The target was the ATP synthase F1 delta subunit, or possibly one domain of it, from an unclassified Candidatus Saccharibacteria organism.

Target sequence: MAGAISRRKLSQYVADRLAEGESNGMVLRELAAYLIETHRQREAELIIRDVETALLARGMAAATVTSARPLSEDAKKSLETFIKSQYEGIERVALKEQIDTSLIGGMRLKLPDKQLDASVKTRLEKLGA

Starting minibinder sequence: QDNFEAVISFVEQLRYYIKRLKKNPKELAPAVIAIIRLLGPFFGFDDEEYEKFLKKMREKYLQ

Co-folded model of the target and the binder:
Amino acid sequence: MAGAISRRKLSQYVADRLAEGESNGMVLRELAAYLIETHRQREAELIIRDVETALLARGMAAATVTSARPLSEDAKKSLETFIKSQYEGIERVALKEQIDTSLIGGMRLKLPDKQLDASVKTRLEKLGA
Amino acid sequence: QDNFEAVISFVEQLRYYIKRLKKNPKELAPAVIAIIRLLGPFFGFDDEEYEKFLKKMREKYLQ
């Protein structure tokens, strides 16, 4: 009983270290070692989901965009601004780009608590912007 | 390269390190010691128990 740190506590400590600016590689390597030593490797996806949620409270939004082609720098900047608008108090966006050539003309944006398809947004307008 | 962190999601990075560390047990001990030091106050260890545990981990994974 004693050795099992709850997923919530573990995720909060990992998020703390990432938000303080420790390298992703160092922090995630340490997490991997802990999971191996405690035989909890099967929790990896759940733990990361909780880490990403905890990072929101710490001003950091981790997001993944999937598109058929690489996004231009302008598109990435627009996406970062949109992501910051989805949460209060976000200071940094960690945007990971994935390419999936099977997508037809759209993009998929995954945020810690939701996924948005296709016309990620332009809620604005139809007018030109 | 910097691409590893910029292109790979957190879960993919975690899976990569799980695979790598299982193949290289000697790399485990420093990482386990680091995370346990971070979490130690919540395990209820006193300082002497931390030292014994760290010594055991070094002996198990380091030469």

All structures were computed, and every effect on binding reflects a model's assessment of the predicted interface, not a measurement.

## Design 1: A6N/L14Y

Applied to the starting binder, the first template, A6N/L14Y was predicted to be severely damaging. L14, in the binder's first helix, had nestled among target L31, A32, L35, A44 and I48, whereas loop residue A6 only grazed the target. The variant could not be placed reliably on the target. A bulky, hydroxyl-bearing tyrosine may have fitted poorly in this nonpolar pocket, although the changes were not tested separately.

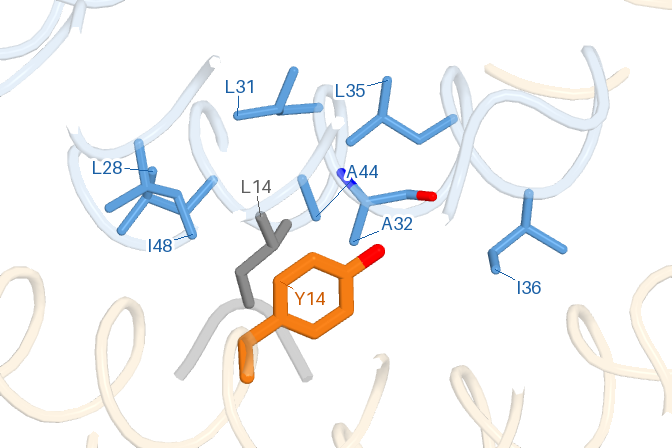
L14Y among target L31, A32, L35, A44 and I48, with the old side chain gray, the new one orange and target residues blue. Here and below, any dashes link polar atoms that lie close in one sampled model; only those that persist from model to model count as bonds in the text.

## Design 2: F4E/L39M/F42Y

F4E/L39M/F42Y was expected to enhance affinity, and it became the template. In the binder's second helix, Y42 preserved the phenylalanine's packing against target Y13 and added a hydrogen bond to target D16. M39 covered target I5, Y13 and Y34 as leucine had, while binder L38 eased away from Y13. Loop position 4 made no lasting contact with either side chain. The new hydrogen bond was a plausible source of the gain, but any of the three changes could have contributed.

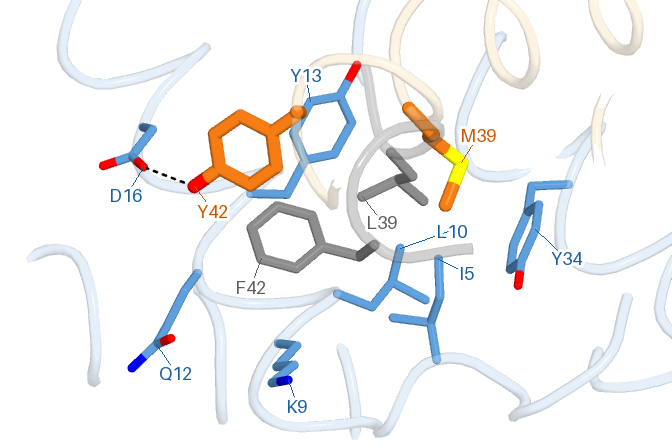
L39M and F42Y beside target I5, Y13, D16 and Y34.

## Design 3: I18Q/Y61R

A sharp reduction in affinity was expected for I18Q/Y61R. In the template, first-helix I18 lay against target A32, I36 and Q41, and third-helix Y61 formed a hydrogen bond to target E37. No dependable binding arrangement emerged for the variant. Glutamine may have brought an unsatisfied amide into a largely nonpolar patch, and arginine, despite its complementary charge, need not have reached E37 as tyrosine did. Their separate effects remained unknown.

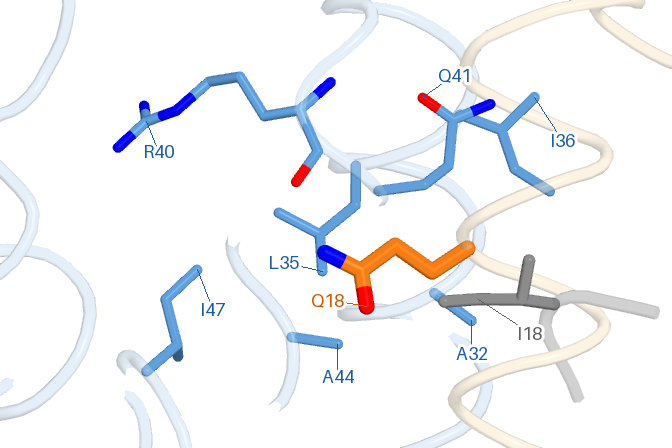
I18Q near target A32, L35, I36 and Q41, with the variant laid onto the template's pose.

## Design 4: I8G

I8G was predicted to be tolerated, with no clear gain, so the template was retained. This binder loop residue had only skirted the target's strand residues, and glycine still lay marginally against K96. Elsewhere, binder R20 came close to the like-charged target R29. The isoleucine side chain apparently contributed little to the interface.

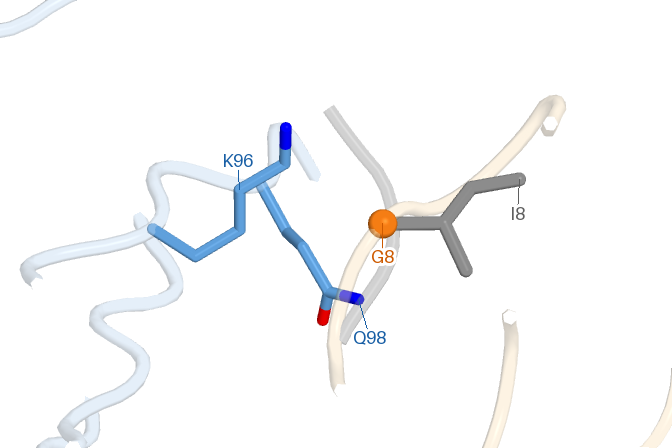
I8G next to target K96 and Q98.

## Design 5: Q13R/Y17S

The first-helix pair Q13R/Y17S was expected to reduce affinity and was discarded. Arginine maintained the glutamine's contact with target L28. Serine, however, scarcely reached a surface where Y17 had covered target G25, L28 and R29. Binder L14 also lost contact with target L35 and A44, and binder V11 with target E45, although binder N3 and V7 found new partners. Shortening residue 17 may have loosened the helix's seating, but a role for Q13R could not be excluded.

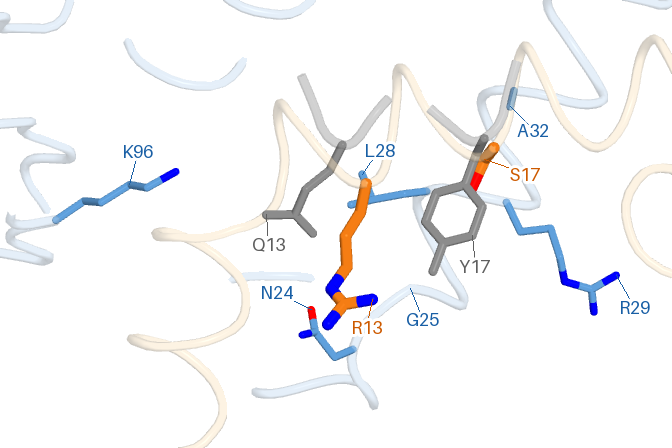
Q13R and Y17S facing target G25, L28, R29 and A32.

## Design 6: V32L

V32L was predicted to leave affinity essentially unchanged and was not adopted. Both side chains, projecting from the binder's second helix, rested on target A33 and E37, and the neighboring binder A31 gained contact with target E30. The site evidently had room for a slightly larger aliphatic residue without rewarding it.

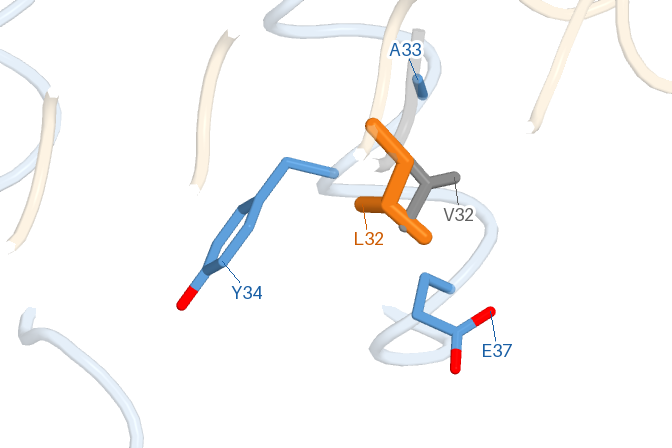
V32L against target A33, Y34 and E37.

## Design 7: Y42L/F45Y/F53M

Y42L/F45Y/F53M was predicted to be damaging, and the template stood. Leucine at binder position 42 still met target Y13 but had no hydroxyl to offer target D16. In the binder's following loop, F45 had packed against target I5, whereas tyrosine only brushed G3. In the third helix, M53 gave up the phenylalanine's contact with target M1. Binder M39 gained contact with target L10, but the combined losses probably outweighed it.

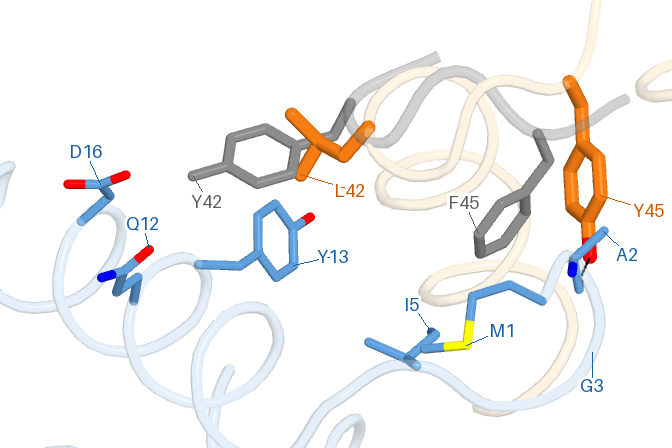
Y42L and F45Y near target G3, I5, Y13 and D16.

## Design 8: F45V

The single change F45V was predicted to be neutral and was not carried forward. The shorter loop residue no longer reached target I5, but binder Y50 packed there instead. Binder D47 formed a salt bridge with target K9, and binder F53 shifted from target M1 to Y34. These rearrangements may have compensated, suggesting that the contact between F45 and target I5 was replaceable.

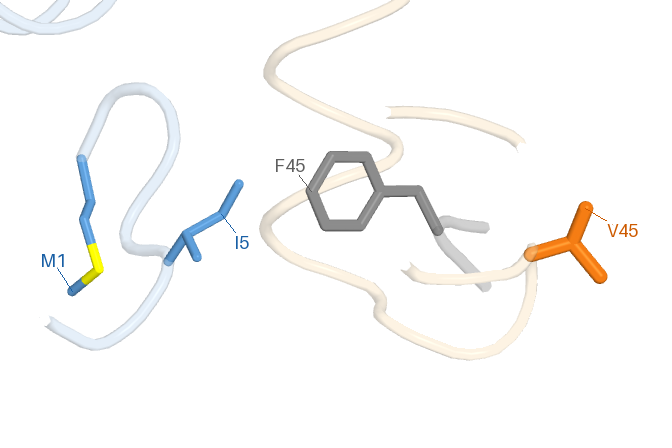
F45V beside target M1 and I5.

## Design 9: F53Y

F53Y was predicted to be advantageous and joined the template. The phenylalanine in the binder's third helix had packed against target M1, while the tyrosine made only glancing contact with target E37. A hydroxyl might suit a partly exposed position near an acidic residue, but no new hydrogen bond appeared, and the contacts did not explain the gain.

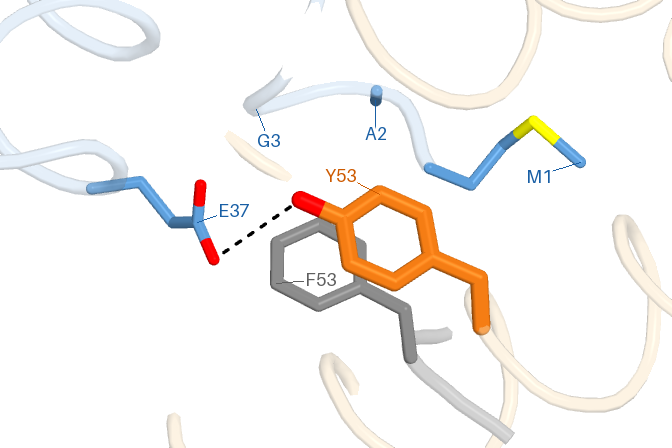
F53Y with target M1, A2, G3 and E37.

## Design 10: I8G/A34S

Enhanced affinity was expected from I8G/A34S, and both changes entered the template. In the binder's second helix, A34 had hardly reached target E30, whereas serine formed a hydrogen bond with it. Binder G8 remained peripheral, near target K96 and Q98. Target R29 gained a salt bridge with binder E27, although the like-charged binder R20 again drew near it. Because I8G alone had been neutral in an earlier template, serine was the likelier contributor, though it was never tested alone.

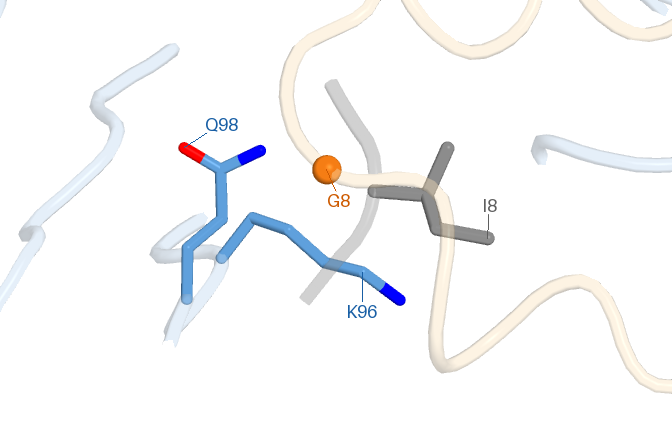
I8G alongside target K96 and Q98.

## Design 11: E4L/F45M/Y61F

E4L/F45M/Y61F was expected to reduce affinity greatly and was set aside. Without its hydroxyl, binder residue 61 lost the hydrogen bond to target E37, along with most of its packing there. M45 left target I5 and only grazed A2, while position 4 remained out of steady contact. Binder F10 and Y42 also lost packing against target N24 and D16, respectively. Given the earlier tolerance of F45V, the lost bond to E37 was a reasonable but unproven explanation.

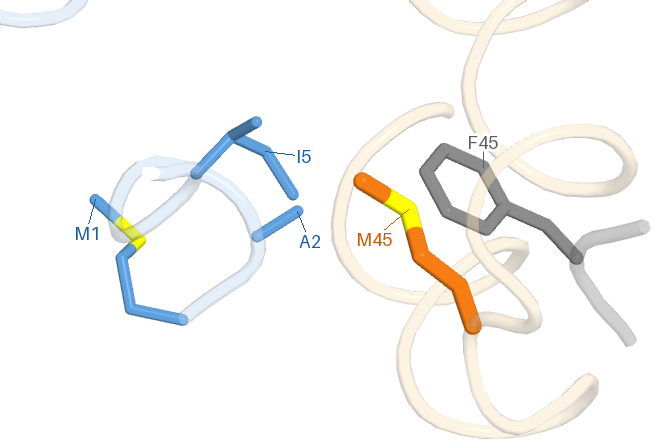
F45M near target M1, A2 and I5.

## Design 12: A29L/F45Y

The prediction for A29L/F45Y was strongly damaging, so neither change was kept. Position 29 in the binder's second helix had no stable target contact before or after, and Y45 packed against target A2 in place of I5. Binder F10 lost contact with target N24, and binder R20 and L21 withdrew from target R29. Leucine may have disturbed the binder's own packing, or tyrosine may have repositioned the loop, but the contacts gave no clear account of so large an effect.

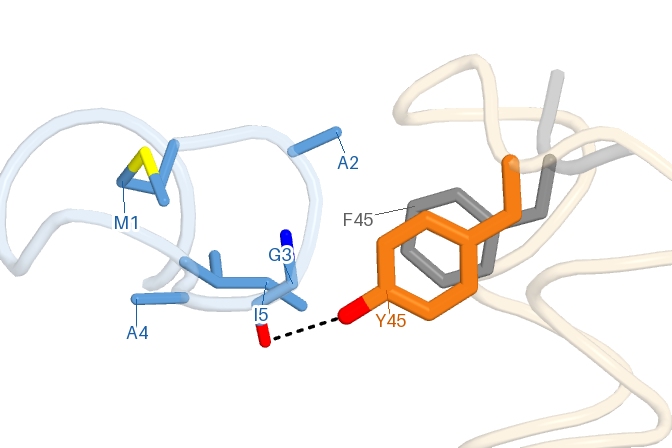
F45Y beside target residues M1 to I5.

## Design 13: Y17L

Y17L was predicted to be tolerated but offered no advantage, leaving the template as it was. Leucine retained packing against target L28 and R29 while giving up G25. Binder F10 and L14 lost contact with target E52 and L35, respectively, but the potentially repulsive approach of binder R20 to target R29 also disappeared. Together with the serine in design 5, this suggested that position 17 benefited from nonpolar bulk without requiring an aromatic ring.

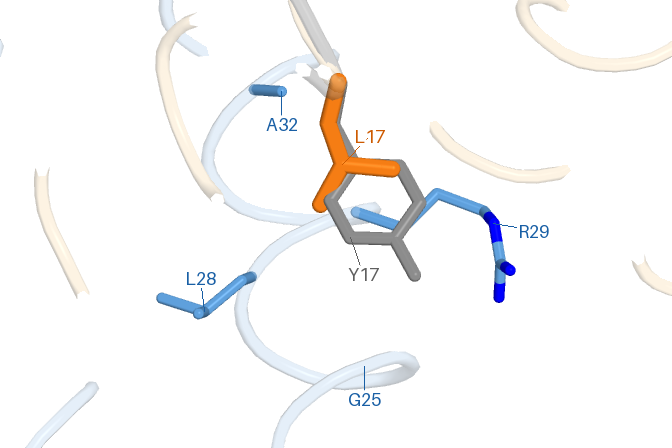
Y17L over target G25, L28, R29 and A32.

## Design 14: E5D/L28I

Although chemically conservative, E5D/L28I was expected to cause a large fall in affinity and was dropped. Binder loop residue E5 had formed a backbone hydrogen bond with target K96, which vanished with aspartate. Binder L28, in the second helix, had spanned target A33 and I36, whereas isoleucine reached only I36. Other contacts were both gained and lost. Branching close to the backbone makes isoleucine less comfortable in a helix and may have altered the fit, but neither change was isolated.

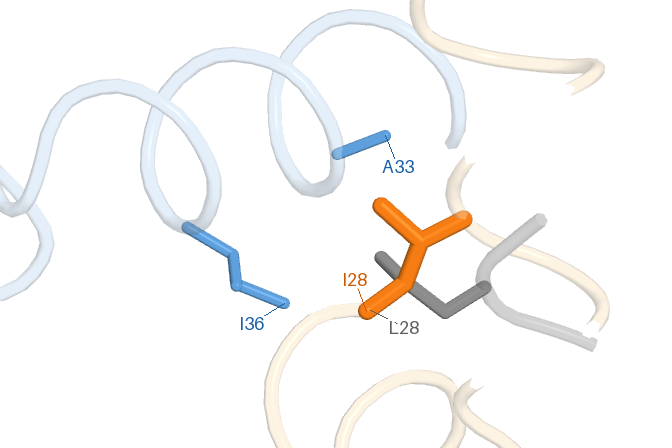
L28I against target A33 and I36.

## Design 15: Y42M

On its own, Y42M was expected to reduce affinity, so tyrosine stayed. Methionine packed against target K9 and Y13 but lost both the packing and the hydrogen bond with target D16. Nearby, binder F43 lost contact with target Y13, and binder F45 with target I5. Consistent with designs 2 and 7, the position appeared to favor a ring that could lie against Y13 while presenting a hydroxyl to D16.

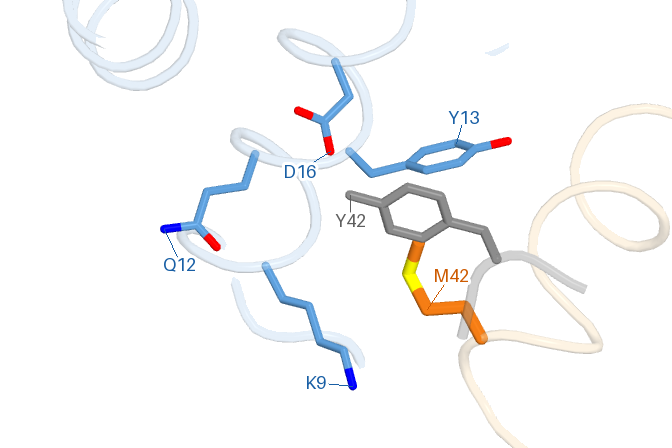
Y42M among target K9, Q12, Y13 and D16.

## Design 16: L38Y

L38Y was predicted to be damaging and was not retained. Leucine, in the binder's second helix, had sat loosely near target Y13, R17 and E30. Tyrosine only skimmed Y13 and formed no hydrogen bond with the charged residues. The larger ring thus added no useful contact, although such slight differences did not fully explain the decline.

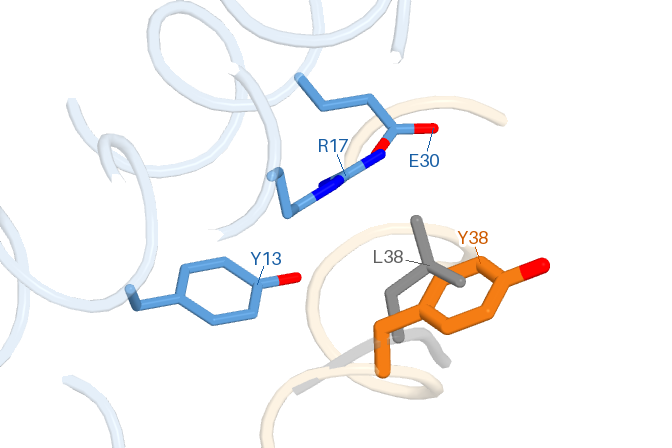
L38Y near target Y13, R17 and E30.

## What the target favored

Design 10 was the best overall. It carried F4E/I8G/A34S/L39M/F42Y/F53Y, had a confidently modelled interface, and was expected to have much higher affinity than the starting binder.

Final sequence: QDNEEAVGSFVEQLRYYIKRLKKNPKELAPAVISIIRLMGPYFGFDDEEYEKYLKKMREKYLQ

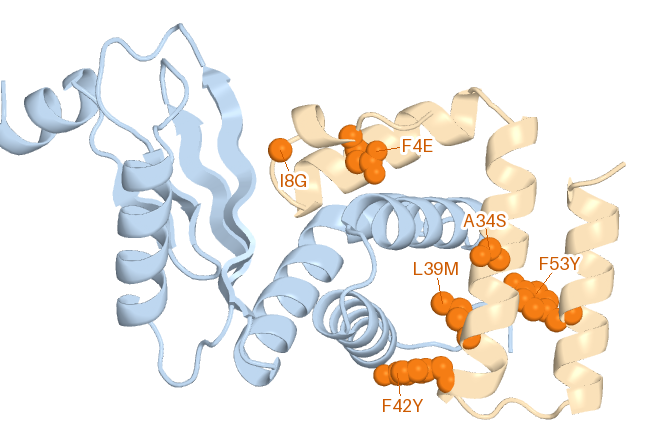
The final complex, with the target pale blue, the binder pale orange and side chains that differ from the start shown as orange spheres.

The predictions favored a nonpolar face on the binder's first helix. F10 packed around target L18, L28, I48 and L55, while the aliphatic L14 and I18 lay beside target A32. Position 17 accepted tyrosine or leucine. The second helix extended this surface, with binder L28 and position 32 (valine or leucine) against target A33, and binder I35, M39 and F43 around target Y13.

Around this core, the favored designs paired hydroxyl groups with the target's acidic residues: binder Y42 with D16, S34 with E30 and Y61 with E37. Only at position 42 did a single change directly support that preference. Salt bridges joined binder R15, E27 and K60 to target E45, R29 and E37, respectively. Tyrosine was also preferred to phenylalanine at binder position 53, whereas position 8 needed no side chain.

The predictions argued directly against methionine at binder position 42 and tyrosine at 38. With less certainty, because the changes came in combinations, they discouraged bulkier or more polar residues at 14 and 18, a small polar residue at 17, tyrosine at 45 and loss of the hydroxyl at 61. They also cautioned against assuming that conservative changes at 5 and 28 would be harmless.